Client: How does an antibody grip a site that mixes greasy side chains with charged ones, burying the first kind without stranding the second away from water? My target is a DUF1653 domain-containing protein, and my binder is an antibody Fv.

Target sequence: MTEIKPGKYKHFKGAVYEVLGIAKHSETLDELVLYQHDGQYWVRPVAMFLETIERSGRIMPRFEFIGE

Starting heavy and light chains: VH: EVQLVESGPALVKPTQTLTLTCSFSGFSLTASGIRVSWIRQPPGKALEWLALILSNPGFTYITYSSSLKTRLTISKDTSKSQVVLTMTNMDPVDTATYYCARVIFLGEGSPVIFTLWGRGTLVTVSS VL: QPVLTQPPSASGTPGQRVTISCSGSSSNIGNISVSWYQQVPGTAPKLLIYGDDKRPSGVPDRFSGSKSATSASLAISGLQSEDEADYYCAAREGPNTLDLVFGGGTKLTVL

The two are predicted to dock like this:
Amino acid sequence: MTEIKPGKYKHFKGAVYEVLGIAKHSETLDELVLYQHDGQYWVRPVAMFLETIERSGRIMPRFEFIGE
Amino acid sequence: EVQLVESGPALVKPTQTLTLTCSFSGFSLTASGIRVSWIRQPPGKALEWLALILSNPGFTYITYSSSLKTRLTISKDTSKSQVVLTMTNMDPVDTATYYCARVIFLGEGSPVIFTLWGRGTLVTVSS
Amino acid sequence: QPVLTQPPSASGTPGQRVTISCSGSSSNIGNISVSWYQQVPGTAPKLLIYGDDKRPSGVPDRFSGSKSATSASLAISGLQSEDEADYYCAAREGPNTLDLVFGGGTKLTVL
């Protein structure tokens, strides 16, 4: 089960993405996060969206929800 | 200090539903989110992965062992810093020590790593 | 067949080097990093190696990990009596899932 709140998510490098929801790849059934950035629709595997990263000795999420 | 503690009944009768709680402390849920997995180990046998919950504000992902998924439900209570696992229709073969563990992703290729384990709780299923 | 296969037992004498294998497939070990866990009898597992070959803080450098093709290996050099434990490898079941699998475990006896 995957649930994502539509809205703005901040990438750890500072860019802000508008998340629209979850899509499924029709052939592989992989779950993908659908988002907009710079006027373009993009998809990213759910696992990559949920990643934590290490930066300057701190562990933080790759994407952080910041509002609708 | 970061800690996880499992709690629940030590004895369950066959067909009953098991409810286990993982209580955790010593880290911020708002900064790191909820990242918890359940693993069990029958006496003298191998570790068996059961379930995973990854929950950030706005984003929750849950997955279960494919062989047990119809019997398992995992949920969170952020206000209590708890994760709850239920397992229906218990059978004597489900007798095991049940662990909860903290999970992180590190680096490229995003391995899922159990960085910290609770002490475990033995659940015996017997008539 | 377990997705990750380990020998059920291994043994060595103090001071020797012992290796424990973990055999998988191209879909898991071939593409996803492996972690190793140590379980002293009667205790919870402890993270020993992650990312195929990295040691968390507090793990002695006599523990090392490696990976070749679809097989991973844990090596313990300078074997000590306290290393007597069960050892488990773990990985994701494949590149498109976060589902996890453990190897069957290896009981290491220090003679």
């Amino acid at each position: 089960m995957t649930e994502i709140k539509p809205g703005k998510y901040k990438h750890f490098k500072g860019a802000v993405y508008e998340v629209l929801g979850i899509a499924k790849h029709s052939e592989t059934l992989d779950e993908l996060v659908l988002y907009q950035h710079d006027g373009q629709y993009w998809v990213r595997p759910v696992a990559m969206f949920l990643e934590t990263i290490e930066r300057s000795g701190r562990i933080m999420p790759r994407f952080e929800f910041i509002g609708e | 200090e970061v800690q996880l503690v499992e709690s629940g009944p030590a004895l369950v009768k066959p067909t009953q539903t098991l409810t286990l709680t993982c209580s955790f402390s010593g880290f911020s849920l708002t900064a790191s989110g909820i990242r918890v997995s359940w693993i069990r180990q029958p006496p003298g046998k191998a570790l068996e992965w059961l379930a995973l919950i990854l929950s950030n504000p706005g984003f929750t992902y849950i997955t279960y062992s494919s062989s047990l998924k119809t019997r398992l439900t995992i949920s969170k209570d952020t206000s209590k810093s708890q994760v709850v696992l239920t397992m229906t229709n218990m059978d004597p073969v489900d007798t095991a020590t049940y662990y909860c563990a903290r999970v992180i992703f590190l680096g490229e290729g995003s391995p899922v790593i159990f960085t910290l384990w609770g002490r475990g709780t033995l659940v015996t299923v017997s008539s | 067949q377990p997705v990750l296969t380990q020998p059920p037992s291994a043994s060595g004498t103090p001071g020797q080097r012992v290796t424990i294998s973990c055999s998988g497939s191209s879909s898991n070990i071939g593409n996803i990093s492996v972690s190793w866990y140590q379980q002293v009898p009667g205790t919870a597992p402890k993270l020993l190696i992650y990312g195929d070959d990295k040691r968390p803080s507090g793990v002695p450098d006599r523990f090392s990990g490696s990976k070749s093709a679809t097989s991973a290996s844990l090596a313990i050099s300078g074997l000590q009596s306290e290393d007597e434990a069960d050892y488990y490898c773990a990985a994701r079941e494949g590149p498109n899932t976060l589902d996890l699998v453990f190897g069957g475990g290896t009981k290491l006896t220090v003679l």

Consultant: Every binding effect and structure I describe is computed, not measured in a laboratory. Numbering runs sequentially along each chain, with antibody residues marked heavy or light. Each variant is compared with the reference, the best design so far. Initially that is your starting Fv, which has no reliable predicted pose.

Client: Take heavy Phe59Trp in CDR-H2, where the original contacts are therefore unknown. Is this a stronger predicted binder than the reference, or a weaker one?

Consultant: Neither; it is predicted to bind about equally. The larger aromatic ring still yields no dependable pose, and the reference stays.

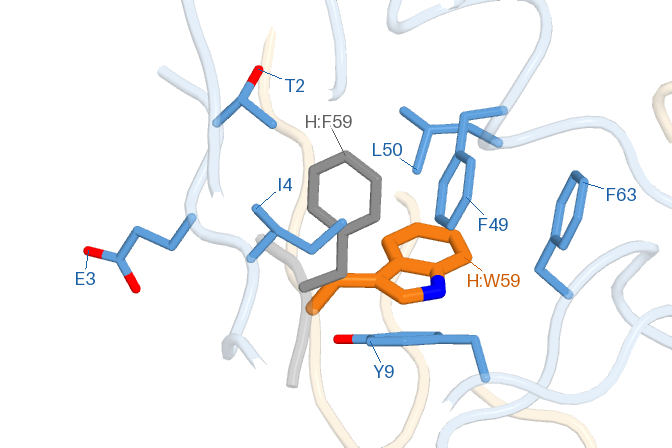
Heavy Phe59Trp near target Ile4, Tyr9, Phe49 and Leu50, with the old side chain gray, the new one orange and target residues blue. In every panel, a dashed line is a polar contact in that particular model; the text counts only contacts that most of the models share.

Client: How does heavy Phe59Lys, at the same position, change predicted affinity?

Consultant: It probably lowers it, so the substitution is dropped. The position may prefer a hydrophobic group to a charge, but with the pose unresolved, no contacts support that guess.

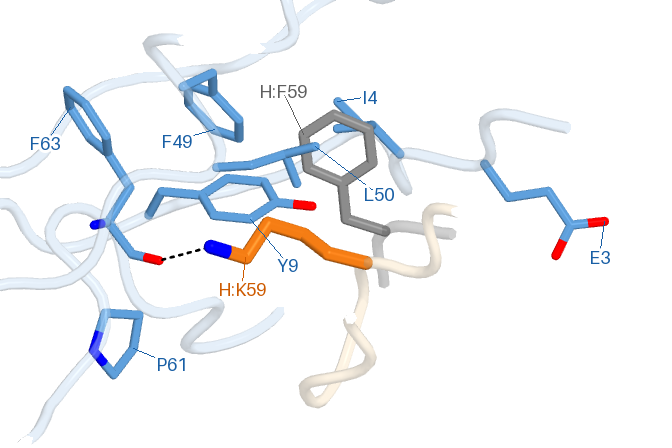
Heavy Phe59Lys near target Ile4, Tyr9, Phe49 and Leu50.

Client: Can you tell me how binding shifts, if at all, with heavy Ala31Lys in CDR-H1 plus heavy Leu106Met in CDR-H3? Neither original residue has known contacts.

Consultant: It doesn't shift appreciably in the prediction. Adding a charge and a more flexible hydrophobic chain leaves the placement uncertain, and neither is kept.

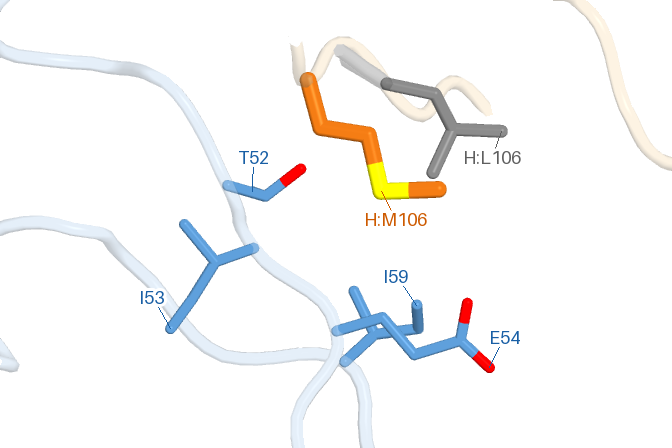
Heavy Leu106Met near target Thr52, Ile53, Glu54 and Ile59.

Client: Is heavy Leu106Ile, on its own, stronger or weaker?

Consultant: Neither; predicted binding is about equal. Moving the side chain's branch point does not settle the pose, so leucine stays.

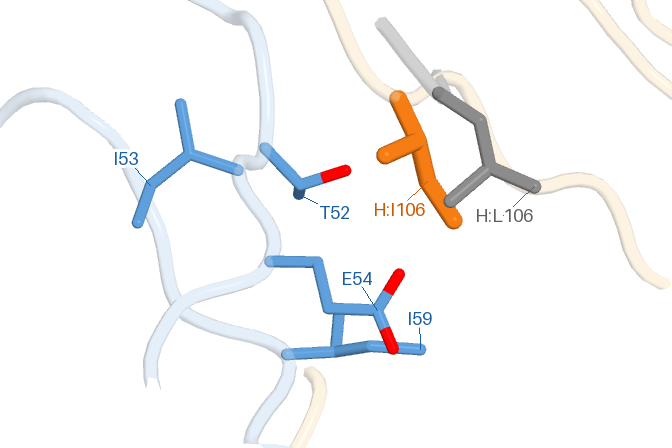
Heavy Leu106Ile near target Thr52, Ile53, Glu54 and Ile59.

Client: Heavy Gly58 in CDR-H2 also has no established partner. What does heavy Gly58Gln do to affinity?

Consultant: It is predicted to raise it, and this becomes the reference. A credible pose appears, with heavy Gln58 hydrogen bonding backbone to backbone with target Lys5 and resting against target Phe65. Replacing flexible glycine may steady the loop for that pairing while adding surface to pack.

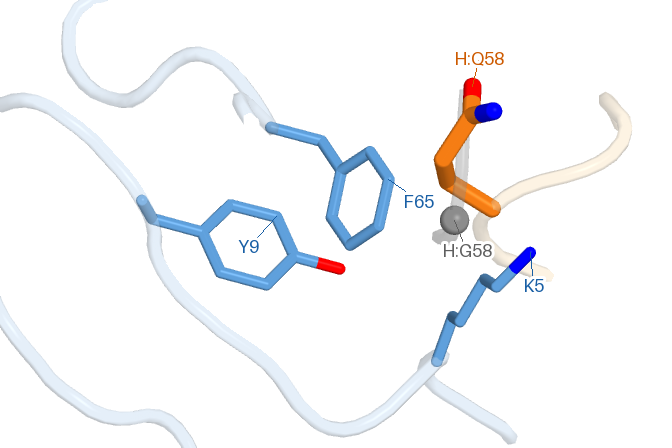
Heavy Gly58Gln with target Lys5, Tyr9 and Phe65.

Client: Now heavy Phe59 lies against target Ile4 and Leu50, while heavy Gly107 in CDR-H3 grazes target Thr52 and Ile59. Does binding shift with heavy Phe59Ile plus heavy Gly107Ser?

Consultant: It shifts sharply upward in the prediction, and both enter the reference. Heavy Ile59 keeps the same hydrophobic partners. Heavy Ser107 meets target Glu51 and Arg62 and forms a backbone hydrogen bond with target Thr52. Elsewhere, heavy Leu54, Thr60 and Ile104 gain packing on target Leu50, Met1 and Ile59, respectively. Both loops seem to seat better, though I cannot divide the credit between the substitutions.

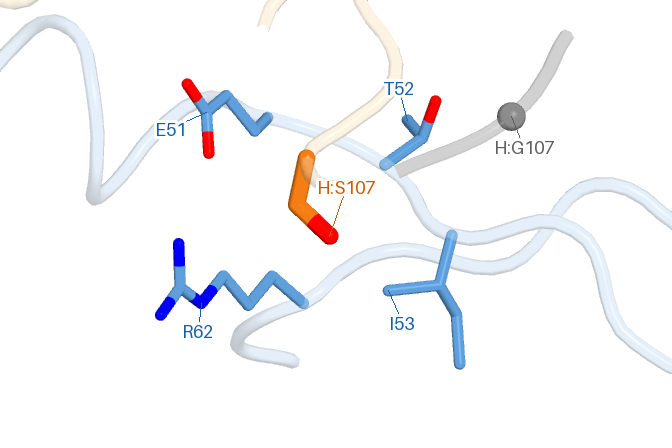
Heavy Gly107Ser with target Glu51, Thr52, Ile53 and Arg62, the old binder superimposed on the new pose.

Client: Heavy Phe105 touches target Glu51 and hydrogen bonds through its backbone to target Thr52; heavy Leu106 leans on target Ile53. Is heavy Phe105Tyr with heavy Leu106Arg stronger or weaker?

Consultant: A much weaker predicted binder, so both are discarded. Heavy Arg106 gains a salt bridge with target Glu54 and packs on target Ile59 instead of Ile53. Heavy Tyr105 retains its partners but loses the backbone-to-backbone bond with target Thr52. Heavy Ser107 also leaves target Arg62, and light Leu98 leaves target Leu50. The salt bridge apparently cannot repay the disturbed fit, for which either substitution could be responsible.

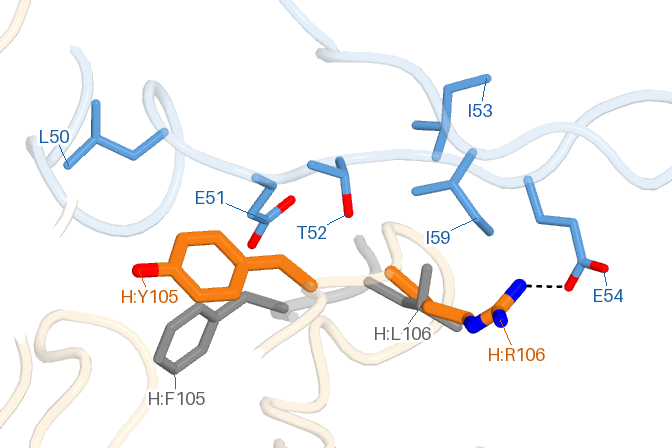
Heavy Phe105Tyr and Leu106Arg with target Leu50 through Glu54 and Ile59.

Client: Heavy Ile113 in CDR-H3 makes no lasting contact with the target. How does heavy Ile113Lys change affinity?

Consultant: It probably raises it, by the prediction, and becomes the reference. Heavy Lys113 forms a salt bridge with target Glu54, which also gains a hydrogen bond from light Tyr50. Heavy Phe105 and Leu106 lose their packing on target Glu51 and Ile53, but pairing the carboxylate from a previously idle position seems to outweigh that.

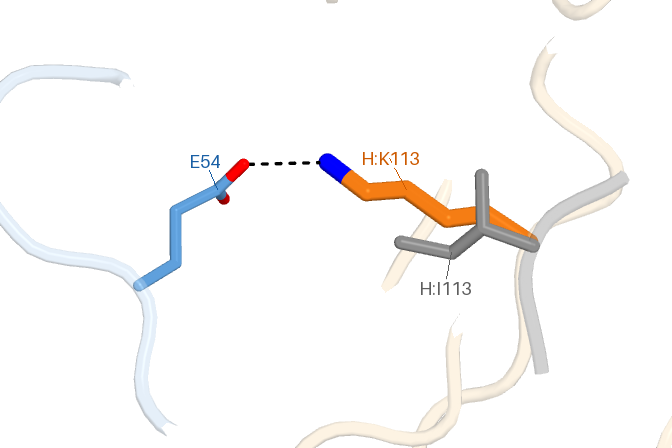
Heavy Ile113Lys with target Glu54.

Client: Heavy Ile104 sits against target Ile59. Is there any shift with heavy Ile104Val?

Consultant: Essentially none is predicted. Valine still reaches target Ile59, suggesting that isoleucine's extra carbon adds little. The reference is unchanged.

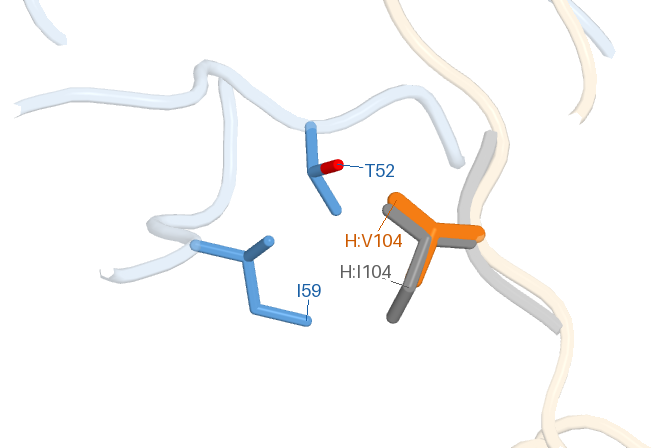
Heavy Ile104Val with target Thr52 and Ile59.

Client: Heavy Leu106 now only brushes target Glu51 through Glu54. In this background, is heavy Leu106Ile stronger or weaker?

Consultant: Weaker in the prediction, so leucine stays. Heavy Ile106 and light Tyr50 both pack on target Glu54, and those added contacts don't explain the decline. Branching beside the backbone may suit the docked loop poorly, a cost that could have been hidden while the pose was unsettled.

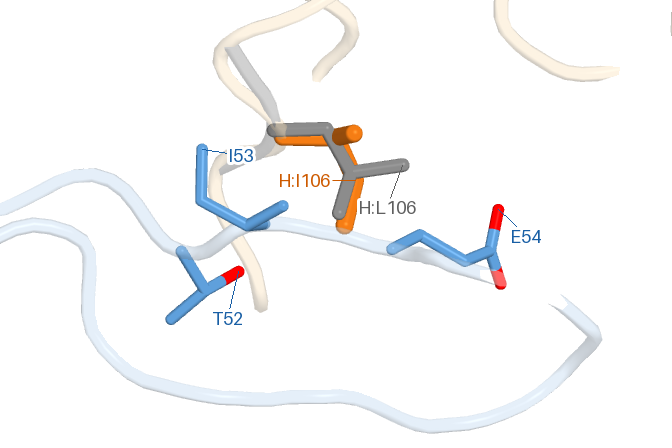
Heavy Leu106Ile with target Thr52, Ile53 and Glu54.

Client: Heavy Gln58 bonds to the backbone of target Lys5 and packs on target Lys5 and Phe65; heavy Ile104 touches target Ile59. How does heavy Gln58Ala with heavy Ile104Leu change affinity?

Consultant: It probably leaves predicted affinity unchanged, and neither is adopted. Heavy Ala58 gives up packing on target Lys5 but keeps the backbone bond and target Phe65, while heavy Leu104 still meets target Ile59. Glutamine's amide thus looks dispensable, although the two substitutions could offset each other.

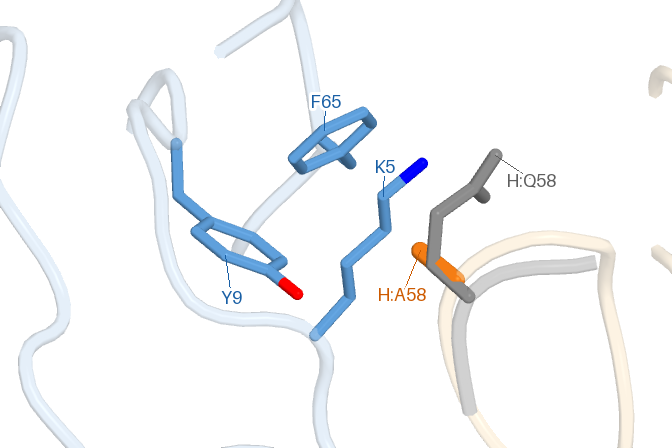
Heavy Gln58Ala with target Lys5, Tyr9 and Phe65.

Client: Starting again from heavy Ile104 against target Ile59, how does binding shift with heavy Ile104Pro?

Consultant: Steeply downward in the prediction, so isoleucine stays. Proline scarcely reaches target Thr52 and Ile59. Heavy Phe105 loses its backbone bonding to target Thr52 and packs on target Ile59, while heavy Leu106 picks up a backbone bond to target Thr52. Heavy Ile62 also loses packing on target Met1. Proline's ring probably forces the loop out of register, which valine and leucine would not do.

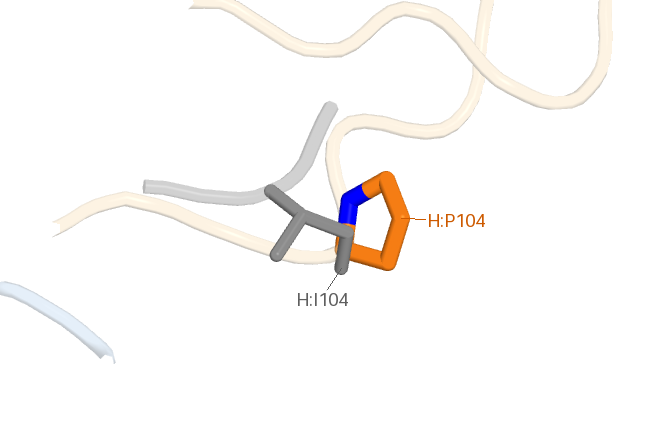
Heavy Ile104Pro, the old binder superimposed on the new pose, with no target residue near enough to draw.

Client: Heavy Thr60 packs on target Met1 and pairs backbones with target Glu3. Is heavy Thr60Leu stronger or weaker?

Consultant: Neither; it is predicted to bind equivalently, and threonine stays. Leucine preserves both contacts and adds packing on target Glu3, while heavy Ile59 loses target Ile4. This looks like an even trade around a backbone bond that either residue can supply.

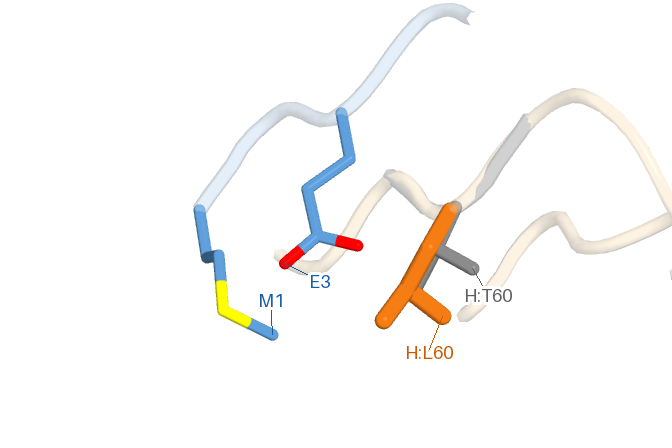
Heavy Thr60Leu with target Met1 and Glu3.

Client: Heavy Leu106 skims target Glu51 through Glu54, and light Thr97 in CDR-L3 skims target Ala47. What happens to affinity with heavy Leu106Glu plus light Thr97Phe?

Consultant: It is predicted to fall greatly, and both are rejected. There is no longer a trustworthy pose. The new carboxylate might repel target Glu51 and Glu54, or the bulky ring might crowd the helix at target Ala47; this variant cannot separate the two.

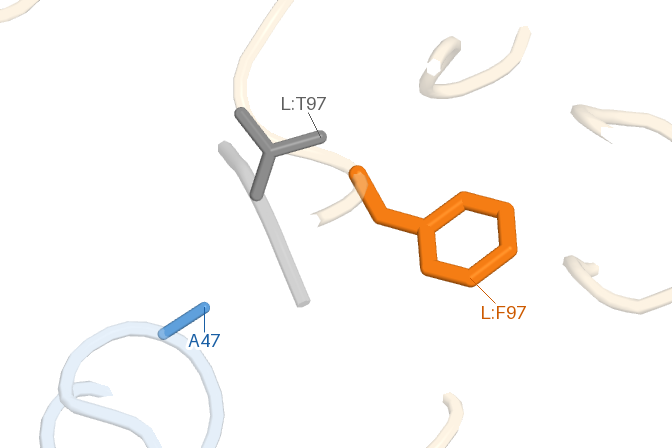
Light Thr97Phe with target Ala47, the variant superimposed on the earlier design's pose.

Client: Heavy Thr60 contacts target Met1 and Glu3, and heavy Phe105 bonds through its backbone to target Thr52. Does binding shift with heavy Thr60Leu plus heavy Phe105Ala?

Consultant: It shifts downward in the prediction, so neither is kept. Heavy Leu60 behaves as before, and heavy Ala105 retains the backbone bonding. Heavy Arg35 gains a hydrogen bond to the backbone of target Leu50, and heavy Ser107 one to target Glu51. However, heavy Ile59, Ile62 and Ser107 lose packing on target Ile4, Met1 and Arg62, respectively. Since heavy Thr60Leu alone is neutral, removing the ring is the likelier cause, perhaps because it supports the loop's shape.

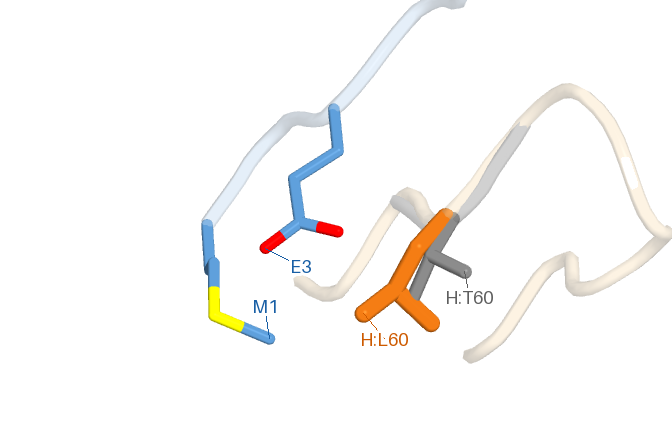
Heavy Thr60Leu with target Met1 and Glu3.

Client: Which design comes out best overall?

Consultant: The one carrying heavy Gly58Gln, Phe59Ile, Gly107Ser and Ile113Lys. It is predicted to bind far better than the start, with a confidently modelled interface.

Final sequences: VH: EVQLVESGPALVKPTQTLTLTCSFSGFSLTASGIRVSWIRQPPGKALEWLALILSNPQITYITYSSSLKTRLTISKDTSKSQVVLTMTNMDPVDTATYYCARVIFLSEGSPVKFTLWGRGTLVTVSS VL: QPVLTQPPSASGTPGQRVTISCSGSSSNIGNISVSWYQQVPGTAPKLLIYGDDKRPSGVPDRFSGSKSATSASLAISGLQSEDEADYYCAAREGPNTLDLVFGGGTKLTVL

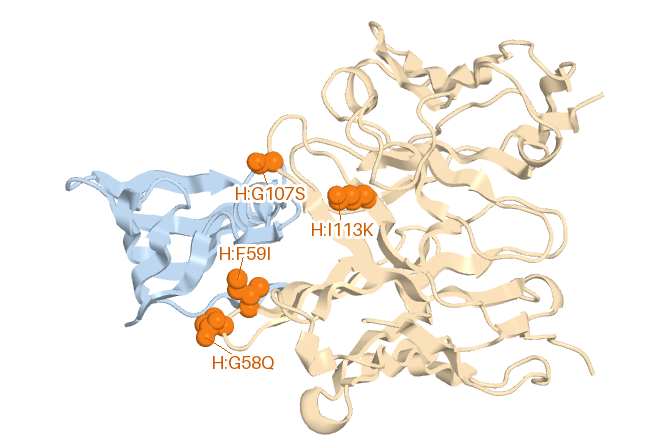
The whole final complex, target pale blue and binder pale orange, with side chains that differ from the start as orange spheres.

Client: What does this target want from a binder?

Consultant: The predictions favor backbone pairing along two stretches. Heavy Gln58, Thr60 and Ile62 pair with target Lys5, Glu3 and Met1, while heavy Phe105 and Ser107 pair with target Thr52. Side chains have some latitude here: glutamine or alanine appears to serve at heavy 58, and threonine or leucine at heavy 60. Heavy 105 is best left as phenylalanine, and heavy 107 as a small serine.

They also favor hydrophobic cover for target Leu50, supplied by heavy Leu54, Ile59 and Tyr61 and light Leu98, with an aliphatic side chain at heavy 104 against target Ile59. The target's glutamates take positive partners: heavy Lys113, assisted by light Tyr50, for Glu54, and light Arg92 for Glu51.

The predictions argue against proline at heavy 104, isoleucine at heavy 106 in the docked loop and, tentatively, lysine at heavy 59. Charge at heavy 106 and bulk at light 97 are suspect too, though they appear only in combined substitutions. Overall, the favored designs add charge pairs while leaving the backbone pairing intact.